Biochemist: A lone aspartate on a surface loop faces the binder from a site ringed with arginines. The target is dUTP diphosphatase: MELKIERTEEAKRINLPLPLYQHEGDAGFDLRSAKQCVIQKGTRQTIPTGIKIAIPSGYFGLVKDRSGLASKHGIHTLAGVIDSGYRGEVAVVLHNFAEEDFTIDVGMRIAQLLIVPVVCVKIKETSLDETSRGADGWGSTGHK

The binder, a nanobody numbered sequentially along its chain, starts as: EVQLVESGGGLVQAGGSLRLSCVASGIKASDLDLAWYRQPPGNERDWVATIDGEFITIADSVKGRFTVSRDNAKNTLYLQMNSLEPEDTATYYCWDSFWQIWGQGTLVTVSS

Predicted complex (target, then binder):
């Protein structure tokens, strides 16, 4: 399976590399920032990645935290579902939950993208059958 | 604790060469997102070069004269500076974007 990628003109101008999986077995590949910016404490930024992608039918793109940035600096992704039909530039929304500003450099790895299989279901309203779990799920032990 | 330590600065005549080192401790080589900056006397810090995986970008002002490399086994980033000019006189700093930390700097003086 291939993921078709096109770099934006800005990404070509600054020679931003194509994304790649850093290690064998990685669930996602890193997304890099196409611009330098500062995410002020307690705020968010929408950051261009310099790429457009064509996700295959039957899959979606899931933008998730780069775990080290989340754990060390409180940088968290918002949104992040990319439909297979989307052809715009991939952007990453980052929120800075820390008490200090966070600097994003050009080319910095700021998030990851997973290509995930997805099932499109037909929605049907109907009565539900009973299960042993029932409505237990919000902090219950599920003893029934 | 994460630390960056620069070395290799000194006095050099114009046209000469120096190699700067930035040794990282407290982080693994795989986590290195390192850049070189420099601060000329009485001026602000200017970006010089970045290396992050296979991604290398060098400032136009030093392109063709400076190169960047790293040794992941030694957790070390190198800045090779050739054909040095007096305008390259500055304190050179290593910076890691992931940890948001600076090294202490190493002074390079290029005499005419």

Structural biologist: Every structure and binding outcome here is computed, and none is measured.

Biochemist: If we make p.Ser97Glu in the binder's CDR3, do we lose affinity?

Structural biologist: Yes, predicted affinity falls. Ser97 rests against target Met108, whereas the glutamate version finds no reliable binding position. A longer acid may be unwelcome so near the target's Asp105.

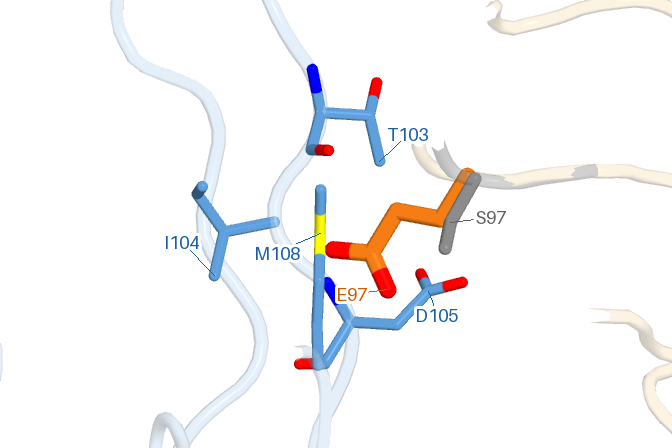
The p.Ser97Glu variant overlaid on the earlier pose near target Asp105 and Met108, with the old side chain gray, the new orange and target residues blue. The close-ups each come from a single predicted structure, whose polar contacts are dashed; the discussion ignores those that don't recur across predictions.

Biochemist: Does p.Gln100Phe, also in CDR3, bind more or less avidly than the starting design?

Structural biologist: Less avidly, by prediction. Gln100 lies against target His73, Phe102 and Thr103, and hydrogen-bonds to the Thr103 backbone. Phenylalanine cannot make that side-chain bond, and its placement is uncertain.

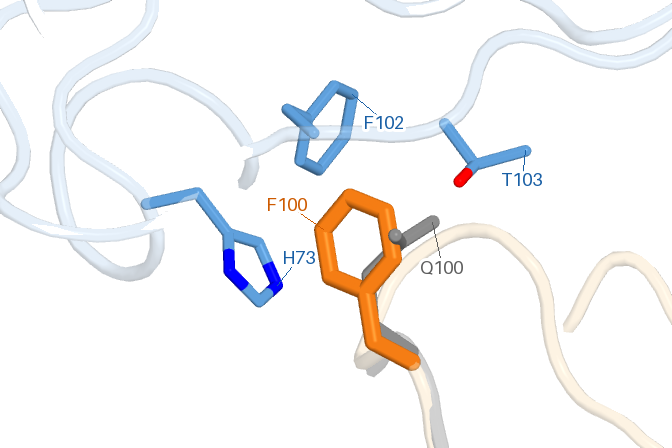
The p.Gln100Phe variant overlaid on the earlier pose beside target His73, Phe102 and Thr103.

Biochemist: Verdict on p.Phe55Val in CDR2?

Structural biologist: Detrimental, as modelled. The ring covers target Leu16, Pro17 and Gly107. Valine gives no dependable complex, perhaps because it is too short to span that patch.

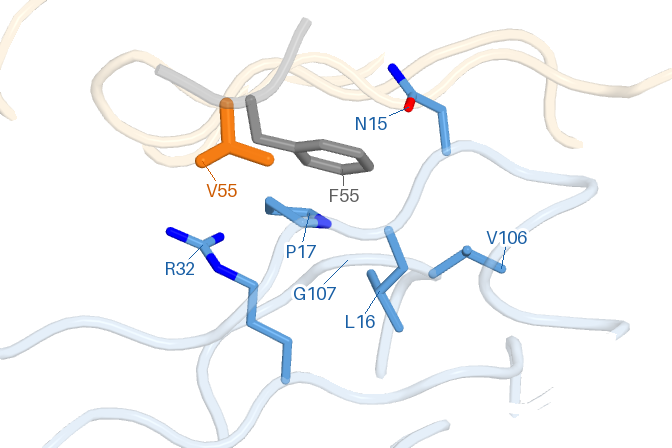
The p.Phe55Val replacement with target Leu16, Pro17 and Gly107.

Biochemist: Suppose p.Gln100Tyr were introduced. What would happen?

Structural biologist: Predicted binding weakens. No trustworthy arrangement emerges to replace glutamine's contacts, so a hydroxyl apparently does not rescue a ring here.

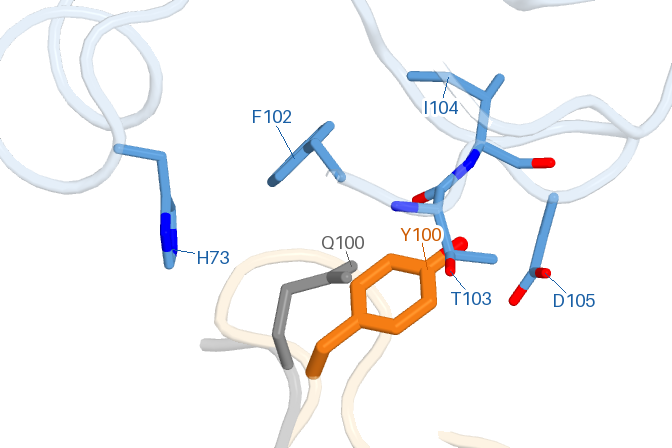
The p.Gln100Tyr variant overlaid on the earlier pose near target His73, Phe102 and Thr103.

Biochemist: Does p.Phe55Pro cost affinity?

Structural biologist: It is predicted to, and the docking is again uncertain. Like valine, proline offers the Leu16 and Pro17 patch less surface, and it also constrains the backbone. The starting design remains the best so far.

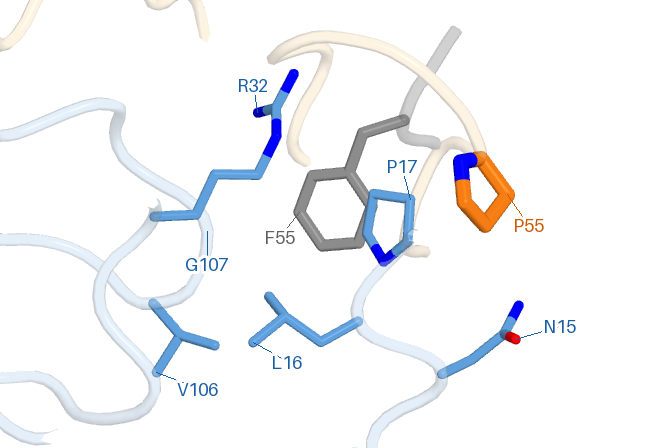
The p.Phe55Pro replacement with target Leu16, Pro17 and Gly107.

Biochemist: Is binding more or less avid with p.Trp99Asp in CDR3?

Structural biologist: Far more avid, in the prediction. Tryptophan only leans on target Lys72, while aspartate keeps that contact and adds a salt bridge, plausibly a better match for a positive charge. Elsewhere, binder Trp47 meets target Val106, and binder Thr50 and Lys63 hydrogen-bond to the backbones of Val106 and Arg13, respectively. This becomes the best design so far.

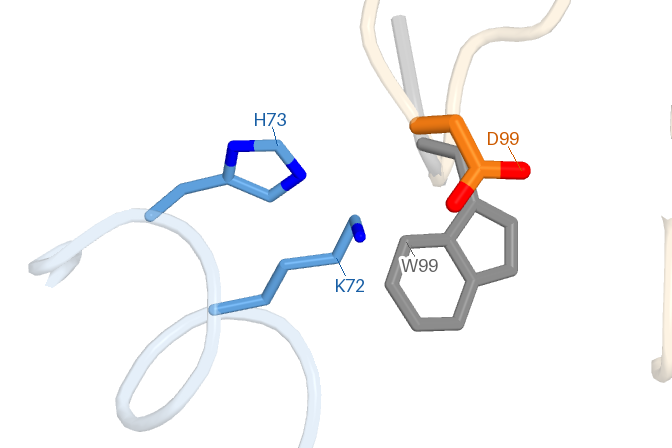
The p.Trp99Asp replacement beside target Lys72 and His73.

Biochemist: Your verdict on p.Thr57Leu in that design's CDR2?

Structural biologist: Predicted to be neutral. Leucine still touches target Val106 but trades threonine's hydrogen bond to the Ile14 backbone for contact with Leu16. The new Trp47, Thr50 and Lys63 contacts also vanish. Nonpolar burial may offset those losses, but Thr57 stays.

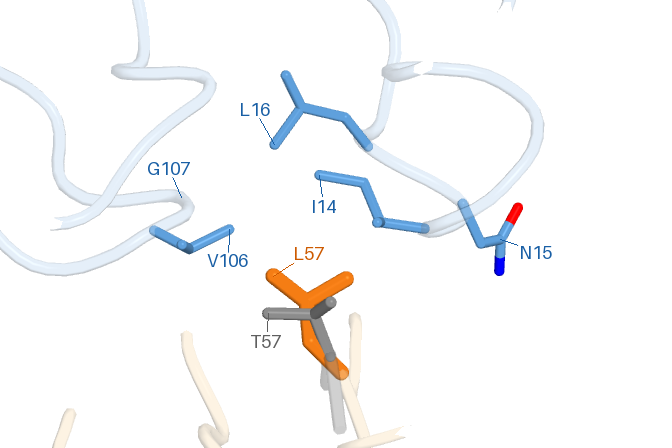
The p.Thr57Leu replacement among target Ile14, Leu16 and Val106.

Biochemist: Suppose we introduce p.Trp95Arg in CDR3?

Structural biologist: Computed binding improves greatly. Tryptophan touches target Thr103 and hydrogen-bonds to Asp105. Arginine lies against both, forms a salt bridge with Asp105 and bonds to the Thr103 backbone, so its broad, charged tip seems to serve two partners at once. Binder Trp47 and Ile56 gain backbone hydrogen bonds with target Gln36 and Asn15, although Thr57 loses its bond to Ile14. The candidate, carrying Arg95 and Asp99, is now the best design so far.

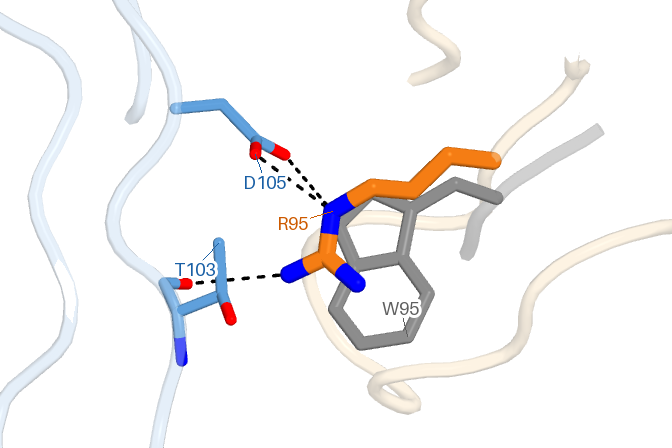
The p.Trp95Arg replacement with target Thr103 and Asp105.

Biochemist: If we combine p.Arg95Lys and p.Ser97Arg, do we lose affinity?

Structural biologist: Yes, predicted affinity drops sharply. Lys95 keeps the Asp105 salt bridge but loses Thr103. Arg97 gives up serine's hydrogen bond to Asp105, while touching it and Met108 and bonding to the Val106 backbone. Binder Asp33 also loses its salt bridge to target Arg109. Positive charge alone seems insufficient, though neither replacement can be blamed separately.

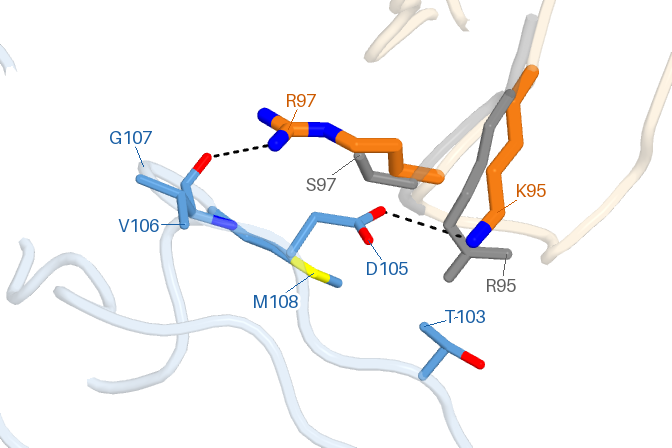
The p.Arg95Lys and p.Ser97Arg replacements near target Thr103, Asp105, Val106 and Met108.

Biochemist: Does p.Asp33Gln in CDR1 bind more or less avidly than the best design so far?

Structural biologist: About equally, as modelled. The Arg109 salt bridge gives way to hydrogen bonds with the target backbone at Gly107 and Arg109, plus contact with Met108. That looks like an even exchange, and Asp33 stays for now.

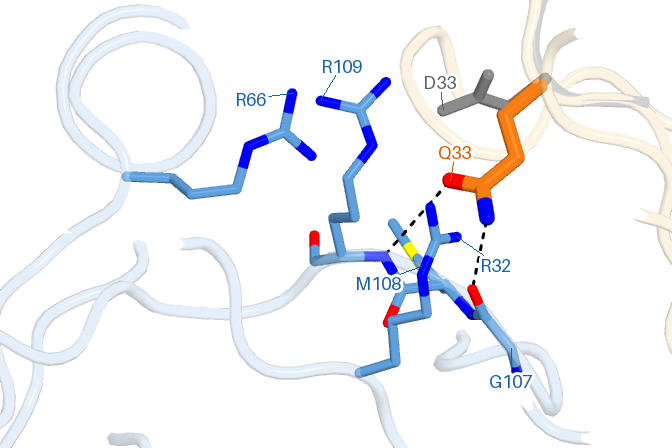
The p.Asp33Gln replacement near target Gly107, Met108 and Arg109.

Biochemist: Verdict on p.Thr50Val with p.Asp52Trp, both in CDR2?

Structural biologist: Detrimental, by prediction. Valine lacks the hydroxyl that bonds to the target's Val106 backbone and only grazes that residue. Tryptophan forfeits salt bridges to Arg32 and Arg109, scarcely reaching Arg32. Either loss could matter, and a new bridge from binder Asp60 to target Arg13 apparently cannot compensate.

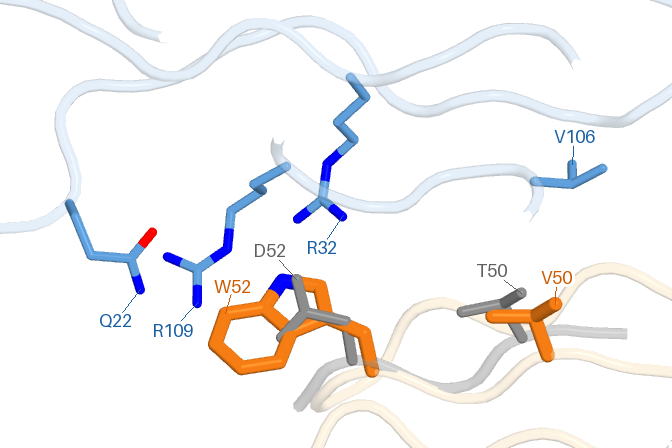
The p.Thr50Val and p.Asp52Trp replacements with target Arg32, Val106 and Arg109.

Biochemist: What would p.Gln100Tyr do now, alongside Arg95 and Asp99?

Structural biologist: Predicted binding weakens greatly. Glutamine still makes its His73, Phe102 and Thr103 contacts in this background, while tyrosine again leaves the complex uncertain. The spot seems to suit a slender amide better than a ring.

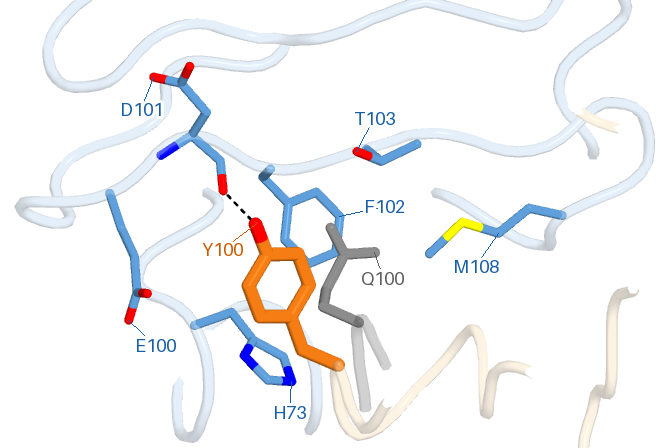
The p.Gln100Tyr replacement near target His73, Phe102 and Thr103.

Biochemist: Do we lose affinity by pairing p.Asp33Gln with p.Phe98Asp in CDR3?

Structural biologist: No, we gain predicted affinity. Phe98 lies against target Gly68, Leu69 and Lys72. Aspartate keeps the Leu69 contact and the backbone hydrogen bond with His73, and adds a salt bridge to Arg66. Gln33 again replaces the Arg109 salt bridge with a bond to its backbone. Since p.Asp33Gln alone changes little, Asp98 probably drives the gain, though the two may cooperate. Both enter the best design so far.

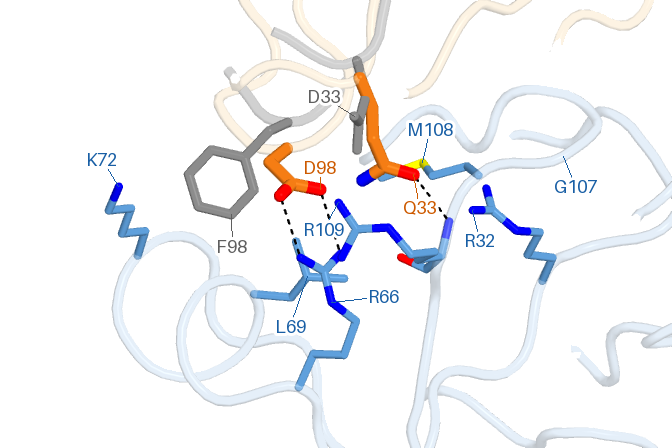
The p.Asp33Gln and p.Phe98Asp replacements with target Arg66, Leu69, Lys72 and Arg109.

Biochemist: More or less avid with p.Asp98Glu?

Structural biologist: About the same, computationally. The longer acid loses Leu69 but retains the Arg66 bridge and His73 bond, suggesting that charge matters more than length. Asp98 stays.

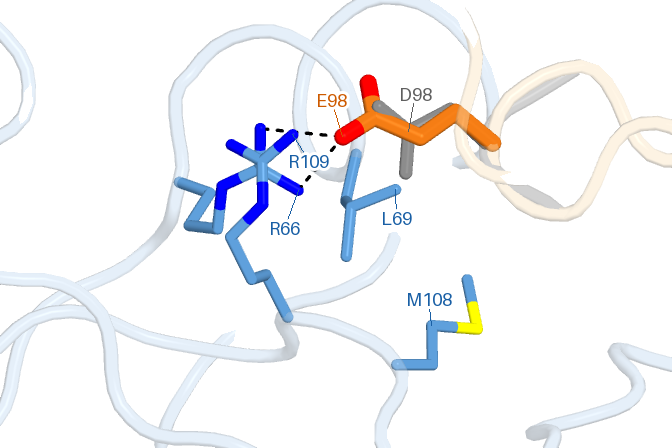
The p.Asp98Glu replacement beside target Arg66 and Leu69.

Biochemist: And the verdict on p.Ser97Gly?

Structural biologist: Neutral, as predicted. Serine hydrogen-bonds to target Asp105 and touches Met108, whereas glycine merely brushes them and Phe102. Those serine contacts appear dispensable, but without a gain Ser97 stays.

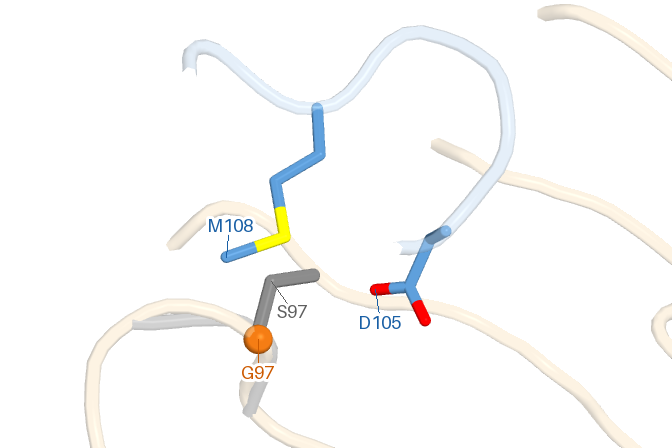
The p.Ser97Gly replacement near target Asp105 and Met108.

Biochemist: Which design is best overall?

Structural biologist: The one carrying p.Asp33Gln, p.Trp95Arg, p.Phe98Asp and p.Trp99Asp. Its interface is confidently modelled, and its predicted binding far exceeds that of the start: EVQLVESGGGLVQAGGSLRLSCVASGIKASDLQLAWYRQPPGNERDWVATIDGEFITIADSVKGRFTVSRDNAKNTLYLQMNSLEPEDTATYYCRDSDDQIWGQGTLVTVSS

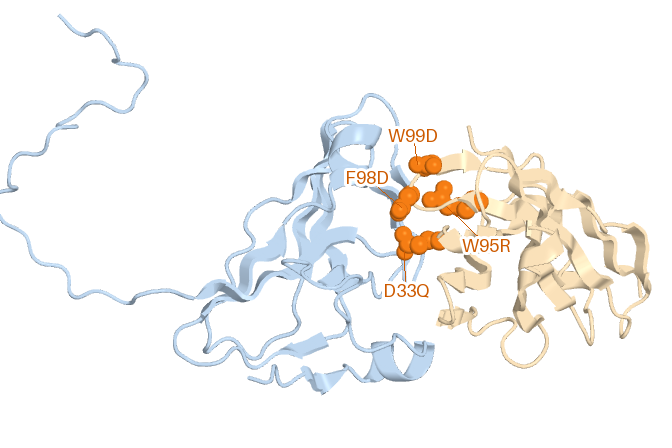
The whole final complex, with the target pale blue, the binder pale orange and side chains that differ from the start as orange spheres.

Biochemist: What does this target want from a binder?

Structural biologist: The predictions favor matched charges in CDR3: arginine at 95 for target Asp105 and Thr103, aspartate at 99 for Lys72, and either acid at 98 for Arg66. They favor keeping Gln100 at the Thr103 backbone, Phe55 over Leu16 and Pro17, and the Thr50 and Asp52 pair, which engages Val106, Arg32 and Arg109. Position 33 accepts aspartate or glutamine, 57 threonine or leucine, and 97 serine or glycine. They argue against phenylalanine or tyrosine at 100, valine or proline at 55, glutamate at 97, and the combinations of Lys95 with Arg97 and Val50 with Trp52.